Interviewer: What is the starting design, and how does it sit on its target, a SnoaL-like domain-containing protein?

The target sequence is: MTPKEILCQWVDAFNNADVETISELYDDNAINHQVANEPVIGKEAIKKMFEQDFSFPEMVCIVENIFEDGQWAILEWRAPLGLRGCGFFQIVNNKIIFQRGYWDKLSFLKQHNLPIE

The starting design, a 93-residue minibinder, is: SGYSRMIDEELKRIARELSKALRELAPKLNEEERRHVEVYLEVFKEAYENGNTQFLSYGFAKRIKAWAESLKDKGSERVLELLDKLIEVVKRR

Designer: The binder's second helix lies across target loops carrying P57, E58, V60, P80 and L81. Binder V39 and V43 sit in the middle, flanked by salt bridges from binder R35 to target E58 and from binder E46 to target R78. The following loop and third helix reach target N15, N16, M59, V60 and I62. All structures and outcomes here come from comparing computed models of the interface, not from measurement.

Interviewer: What does R63W do in the binder's third helix?

Designer: It ranks far worse than the parent, meaning the best design so far. Binder R63 donates a hydrogen bond to the backbone of target M59, whereas the tryptophan variant cannot be placed reliably on the target. A rigid, bulky ring may not fit where a flexible arginine does.

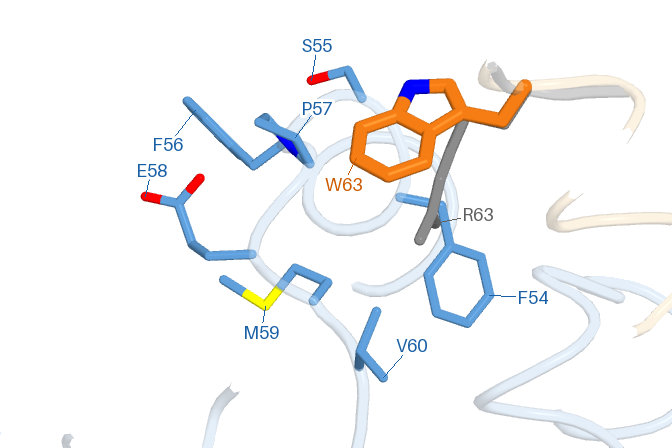
R63W laid onto the parent's pose beside target F54 through V60, with the old side chain gray, the new one orange and target residues blue. In every panel, a dashed line is a polar contact in that particular model; a bond that most other predictions lack is treated as absent in the text.

Interviewer: And H36E, in the second helix?

Designer: Predicted affinity is lower. Either side chain rests against target P57, so the differences lie elsewhere. Binder R63 gains a hydrogen bond to the backbone of target F56, but binder R35 stops packing against target H112, and the backbone of binder G59 loses its bond to target N16. An added negative charge near target E58 could be unwelcome.

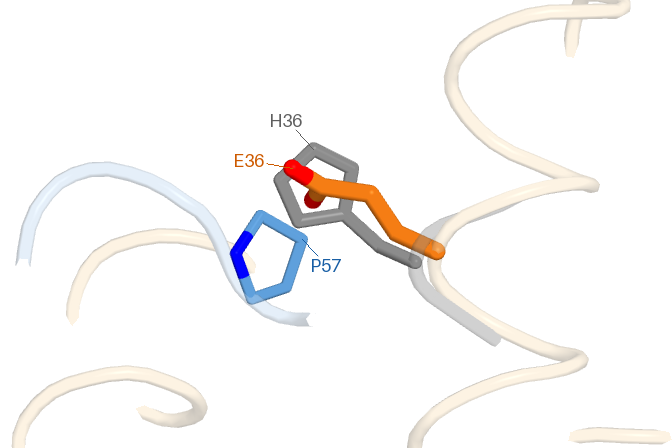
H36E beside target P57.

Interviewer: What about an uncharged side chain there, H36M?

Designer: That is also disfavored by the calculation. Histidine lies against target P57, but with methionine the binding arrangement is too uncertain to read contacts from. Charge alone cannot explain both swaps, so I infer that the compact, polar ring suits this spot.

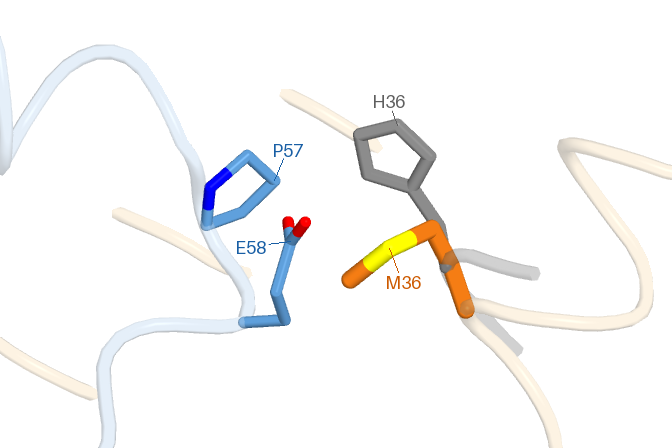
H36M with target P57 and E58.

Interviewer: How does R63I compare with the parent?

Designer: Its predicted affinity is far lower. Isoleucine's side chain cannot replace the hydrogen bond to the backbone of target M59, and no dependable complex emerges. A branched hydrocarbon is probably a poor partner for exposed backbone oxygens.

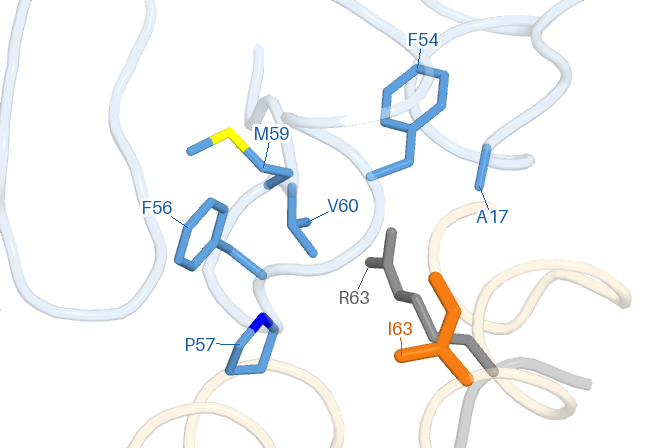
R63I among target A17, F54, F56, P57, M59 and V60.

Interviewer: What happens when E42D shortens an acid in the second helix?

Designer: It ranks about the same, so the parent stays. Aspartate keeps the contact with target P80 and adds a hydrogen bond to the backbone of target L81. Meanwhile, binder R35 loses its packing with target H112, and binder G59 its bond to target N16. The gain and losses may cancel.

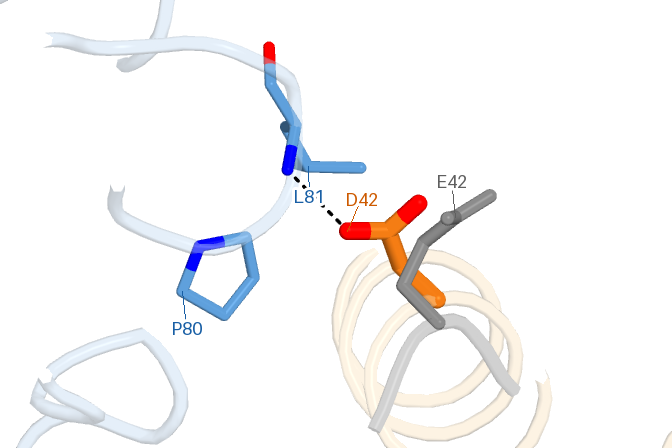
E42D next to target P80 and L81.

Interviewer: And R35Y, earlier in that helix?

Designer: This variant ranks better and becomes the parent. Arginine forms a salt bridge with target E58, bonds to the backbone of target Q111, and both bonds to and leans on target H112. Tyrosine instead lies against target P57, E58 and L81, with hydrogen bonds to E58 and Q111. Its ring probably covers the loop surface better, while its hydroxyl preserves polar contact.

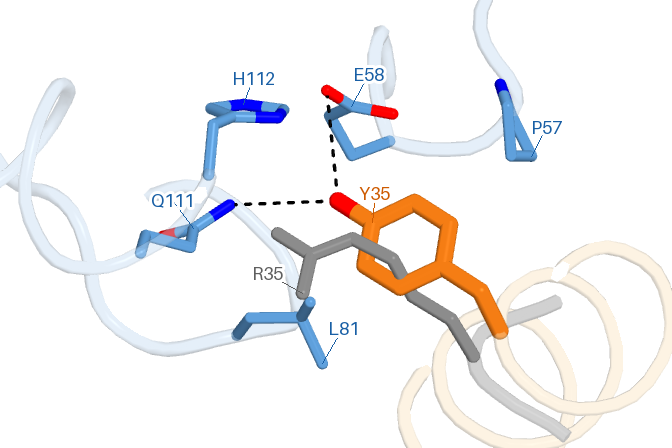
R35Y with target P57, E58, L81, Q111 and H112.

Interviewer: With binder Y35 in place, what does V43K do?

Designer: The calculation strongly disfavors it. Binder V43 nestles against target V60 and P80, and with lysine the model finds no convincing way to dock. The likely cost is burying a long, charged side chain between nonpolar residues.

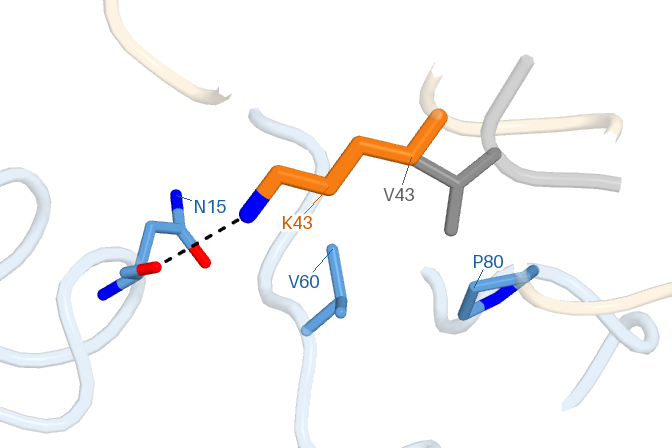
V43K near target N15, V60 and P80.

Interviewer: What about the hydrophobic swap E42I?

Designer: It ranks worse. Isoleucine touches target P80 as glutamate does, but binder E38 loses contact with target L81, and binder V43 with target V60. Binder R63 picks up a bond to the backbone of target M59, which apparently does not compensate for the looser packing along the second helix.

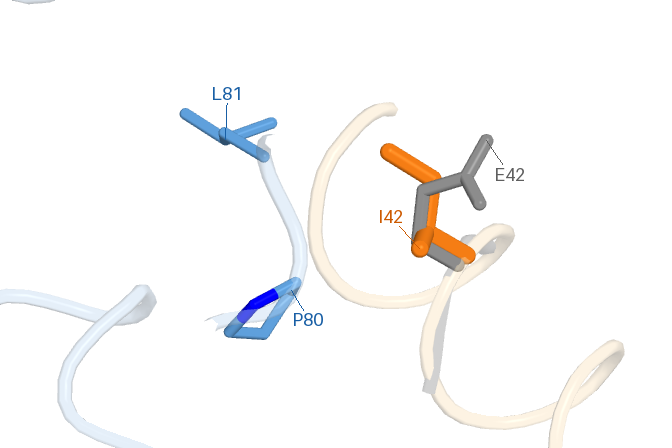
E42I beside target P80 and L81.

Interviewer: And reversing the charge with E42R?

Designer: Predicted affinity is lower here too. Arginine reaches target L81 as well as P80, and binder F55 gains contact with target V60, so the contacts do not explain the drop. Since aspartate is tolerated while isoleucine and arginine are disfavored, this position may prefer a negative charge.

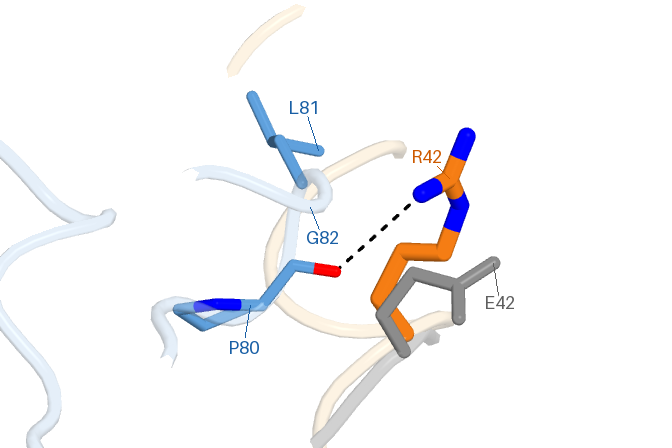
E42R alongside target P80, L81 and G82.

Interviewer: R63G removes a side chain altogether. How does that fare?

Designer: It ranks worse. In this parent, binder R63 only grazes the target around A17, F54 and the loop from F56 to V60. Glycine makes no lasting contact, though binder F55 gains packing with target V60 and binder S57 with target N16. Even a loosely held arginine seems to contribute. Tryptophan and isoleucine cost more, albeit in a different parent, so ill-fitting bulk may be worse than a gap.

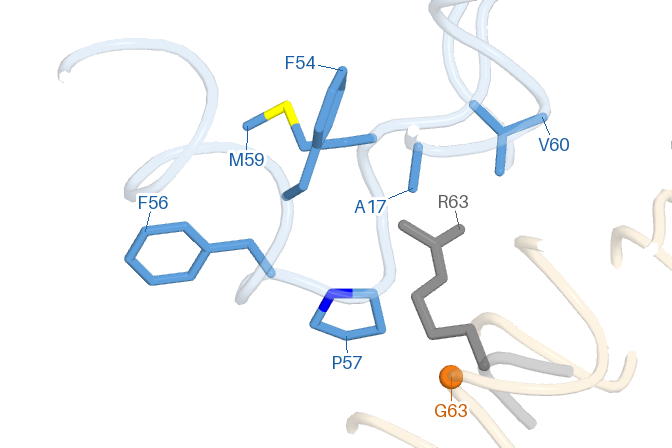
R63G facing target A17, F54, F56, P57, M59 and V60.

Interviewer: What does E46D do, toward the end of the second helix?

Designer: It lowers predicted affinity. Glutamate lies against target I62 and pairs with target R78, while aspartate holds on to neither. Binder Y35 also loses its bond to target E58, and binder E42 and V43 lose contact with target P80 and V60, respectively. The charge is unchanged, which points to reach as the problem.

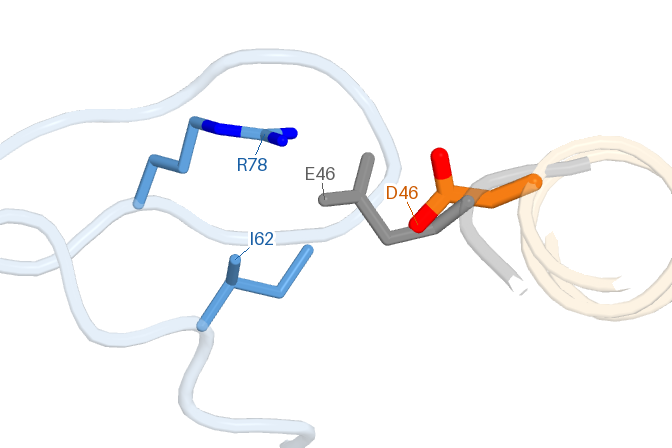
E46D opposite target I62 and R78.

Interviewer: How about S57T, in the binder's loop?

Designer: The calculation favors it, and it joins Y35 in the parent. Like serine, threonine hydrogen-bonds to target N16 and the backbone of target N15, but it also packs against both residues. Its extra methyl group plausibly adds a snug contact without sacrificing the hydroxyl.

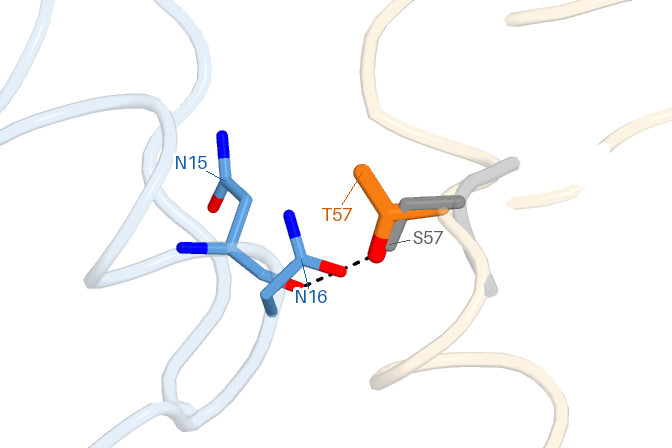
S57T beside target N15 and N16.

Interviewer: E46Q keeps the length and removes the charge. What follows?

Designer: Predicted affinity is much lower. The salt bridge to target R78 and the packing against target I62 give way to a faint brush with R78. Binder Y35 loses its bond to target E58, and binder V43 its contact with target V60. Taken with E46D, this suggests that the position needs both charge and length.

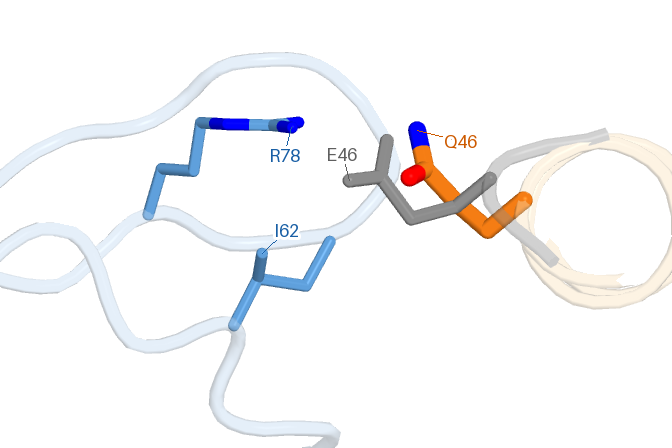
E46Q with target I62 and R78.

Interviewer: What about V39F, in the middle of the second helix?

Designer: That variant ranks far worse. Valine fits among target P57, E58, P80 and L81, and phenylalanine leaves the binder without a trustworthy placement. The space between those loops is probably too tight for the ring.

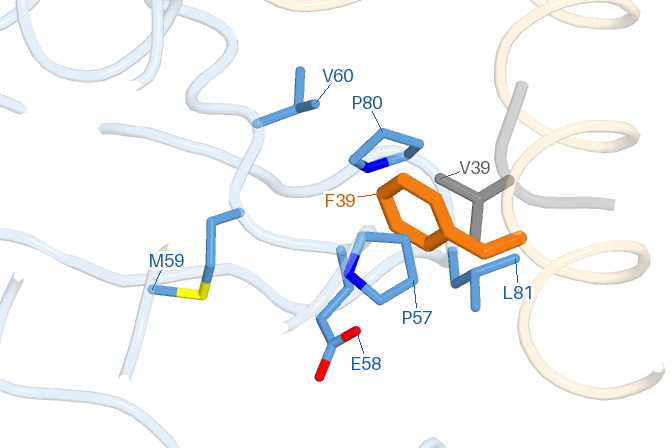
V39F amid target P57 through V60, P80 and L81.

Interviewer: And F55L, back in the loop?

Designer: Predicted affinity is far higher, and L55 is carried forward with Y35 and T57. In the parent, phenylalanine touches target N15, V60 and I62, whereas leucine touches only I62. The contacts alone do not account for the gain. Perhaps a smaller hydrophobic side chain lets the loop settle more comfortably.

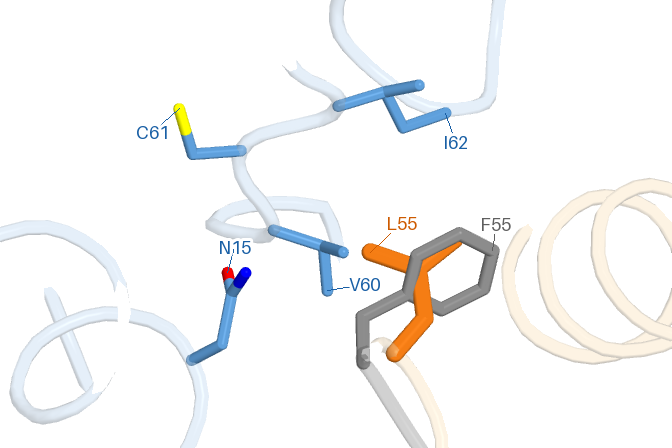
F55L near target N15, V60, C61 and I62.

Interviewer: What if T57S now puts the serine back?

Designer: The ranking is essentially unchanged, and the parent keeps threonine. Both side chains bond to the backbone of target N15. Serine gives up the packing against target N15 and N16 but makes a hydrogen bond to N16 that threonine lacks in this parent. The methyl group's advantage therefore seems to depend on its surroundings.

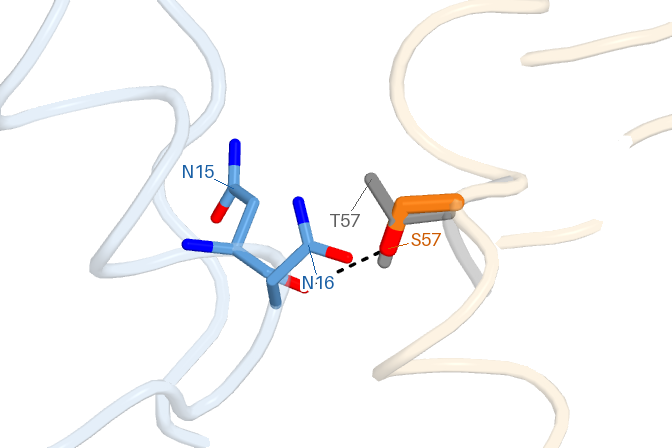
T57S next to target N15 and N16.

Interviewer: How does V39F fare in the parent that carries L55?

Designer: It is again strongly disfavored. This time the contacts can be read: the ring keeps target E58, P80 and L81, but trades P57 for V60. Binder Y35 loses its packing with target P57 and its bond to target E58, and binder E38 parts from target L81, although binder H36 gains a bond to target E58. That fits an oversized residue displacing its neighbors.

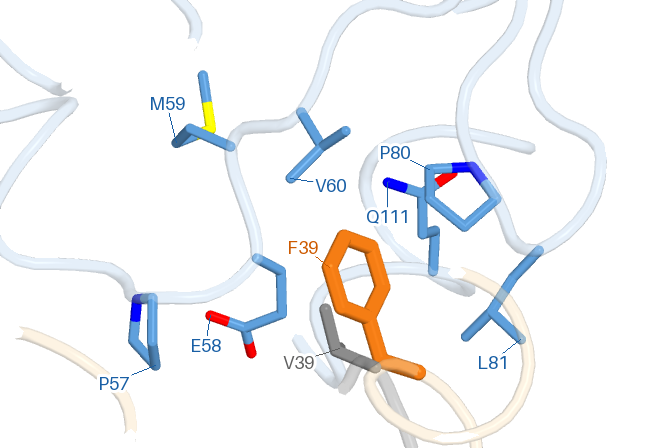
V39F with target P57 through V60, P80, L81 and Q111.

Interviewer: What does V90I do in the binder's fourth helix?

Designer: Predicted affinity stays about level, and the swap is not kept. Neither valine nor isoleucine makes a persistent contact with the target, so a conservative change here presumably has little to act on.

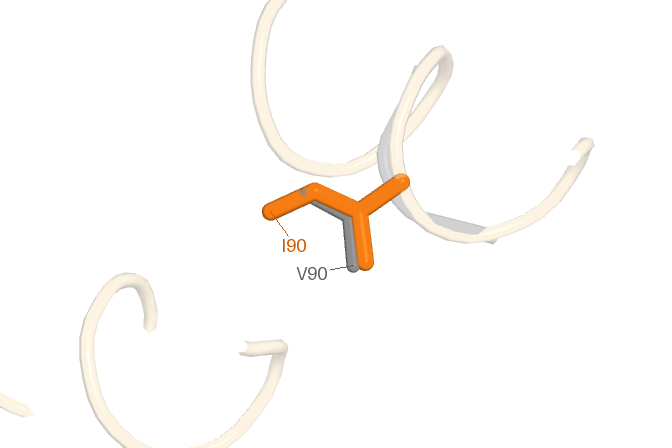
V90I, with no target residue close enough to be drawn.

Interviewer: And L55K, in the loop?

Designer: It ranks far worse. Leucine touches only target I62, while lysine also reaches target N15 and V60, and binder T57 gains a hydrogen bond to target N16. The probable penalty is a charge held against the nonpolar target V60 and I62. As with phenylalanine here, touching more of the target need not mean a better fit.

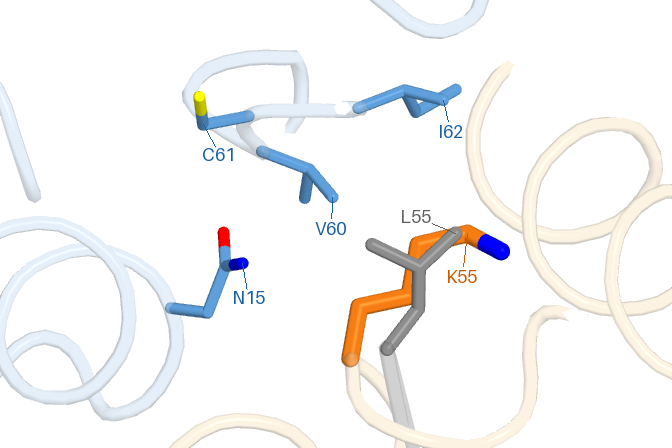
L55K beside target N15, V60, C61 and I62.

Interviewer: Which design ranks best overall?

Designer: The one carrying R35Y, F55L and S57T. It ranks far better than the start, and its interface is predicted with confidence.

Its sequence is: SGYSRMIDEELKRIARELSKALRELAPKLNEEERYHVEVYLEVFKEAYENGNTQLLTYGFAKRIKAWAESLKDKGSERVLELLDKLIEVVKRR

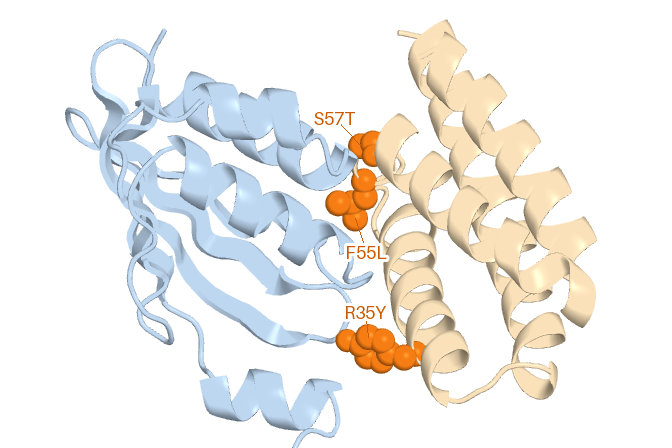
The whole final complex, with the target pale blue, the binder pale orange, and the side chains from R35Y, F55L and S57T as orange spheres.

Interviewer: So what does this target want from a binder?

Designer: The predictions favor compact hydrophobic side chains at the center: binder V39 among target P57, E58, P80 and L81, binder V43 against target V60 and P80, and binder L55 on target I62. Rings suit the area around target P57, where binder Y35 combines packing with hydrogen bonds to target E58 and, in the final model, H112, and where binder H36 outranks both replacements. Binder Y40 and F60 also pack against the target, though no variant tests them.

Around that center, the predictions favor specific polar groups. Binder position 46 needs glutamate's reach and charge for target R78, and position 42 does best with an acid. At binder position 57, a small side chain with a hydroxyl meets target N15 and N16, with threonine at least as good as serine. Position 63 prefers arginine, which in the final model bonds to the backbone of target F54 and F56.

On the binder, they disfavor phenylalanine at 39 or 55, lysine at 43 or 55, a shortened or neutral side chain at 46, and hydrophobic bulk or glycine at 63. Matching size and charge to each patch appears to matter more than adding contacts.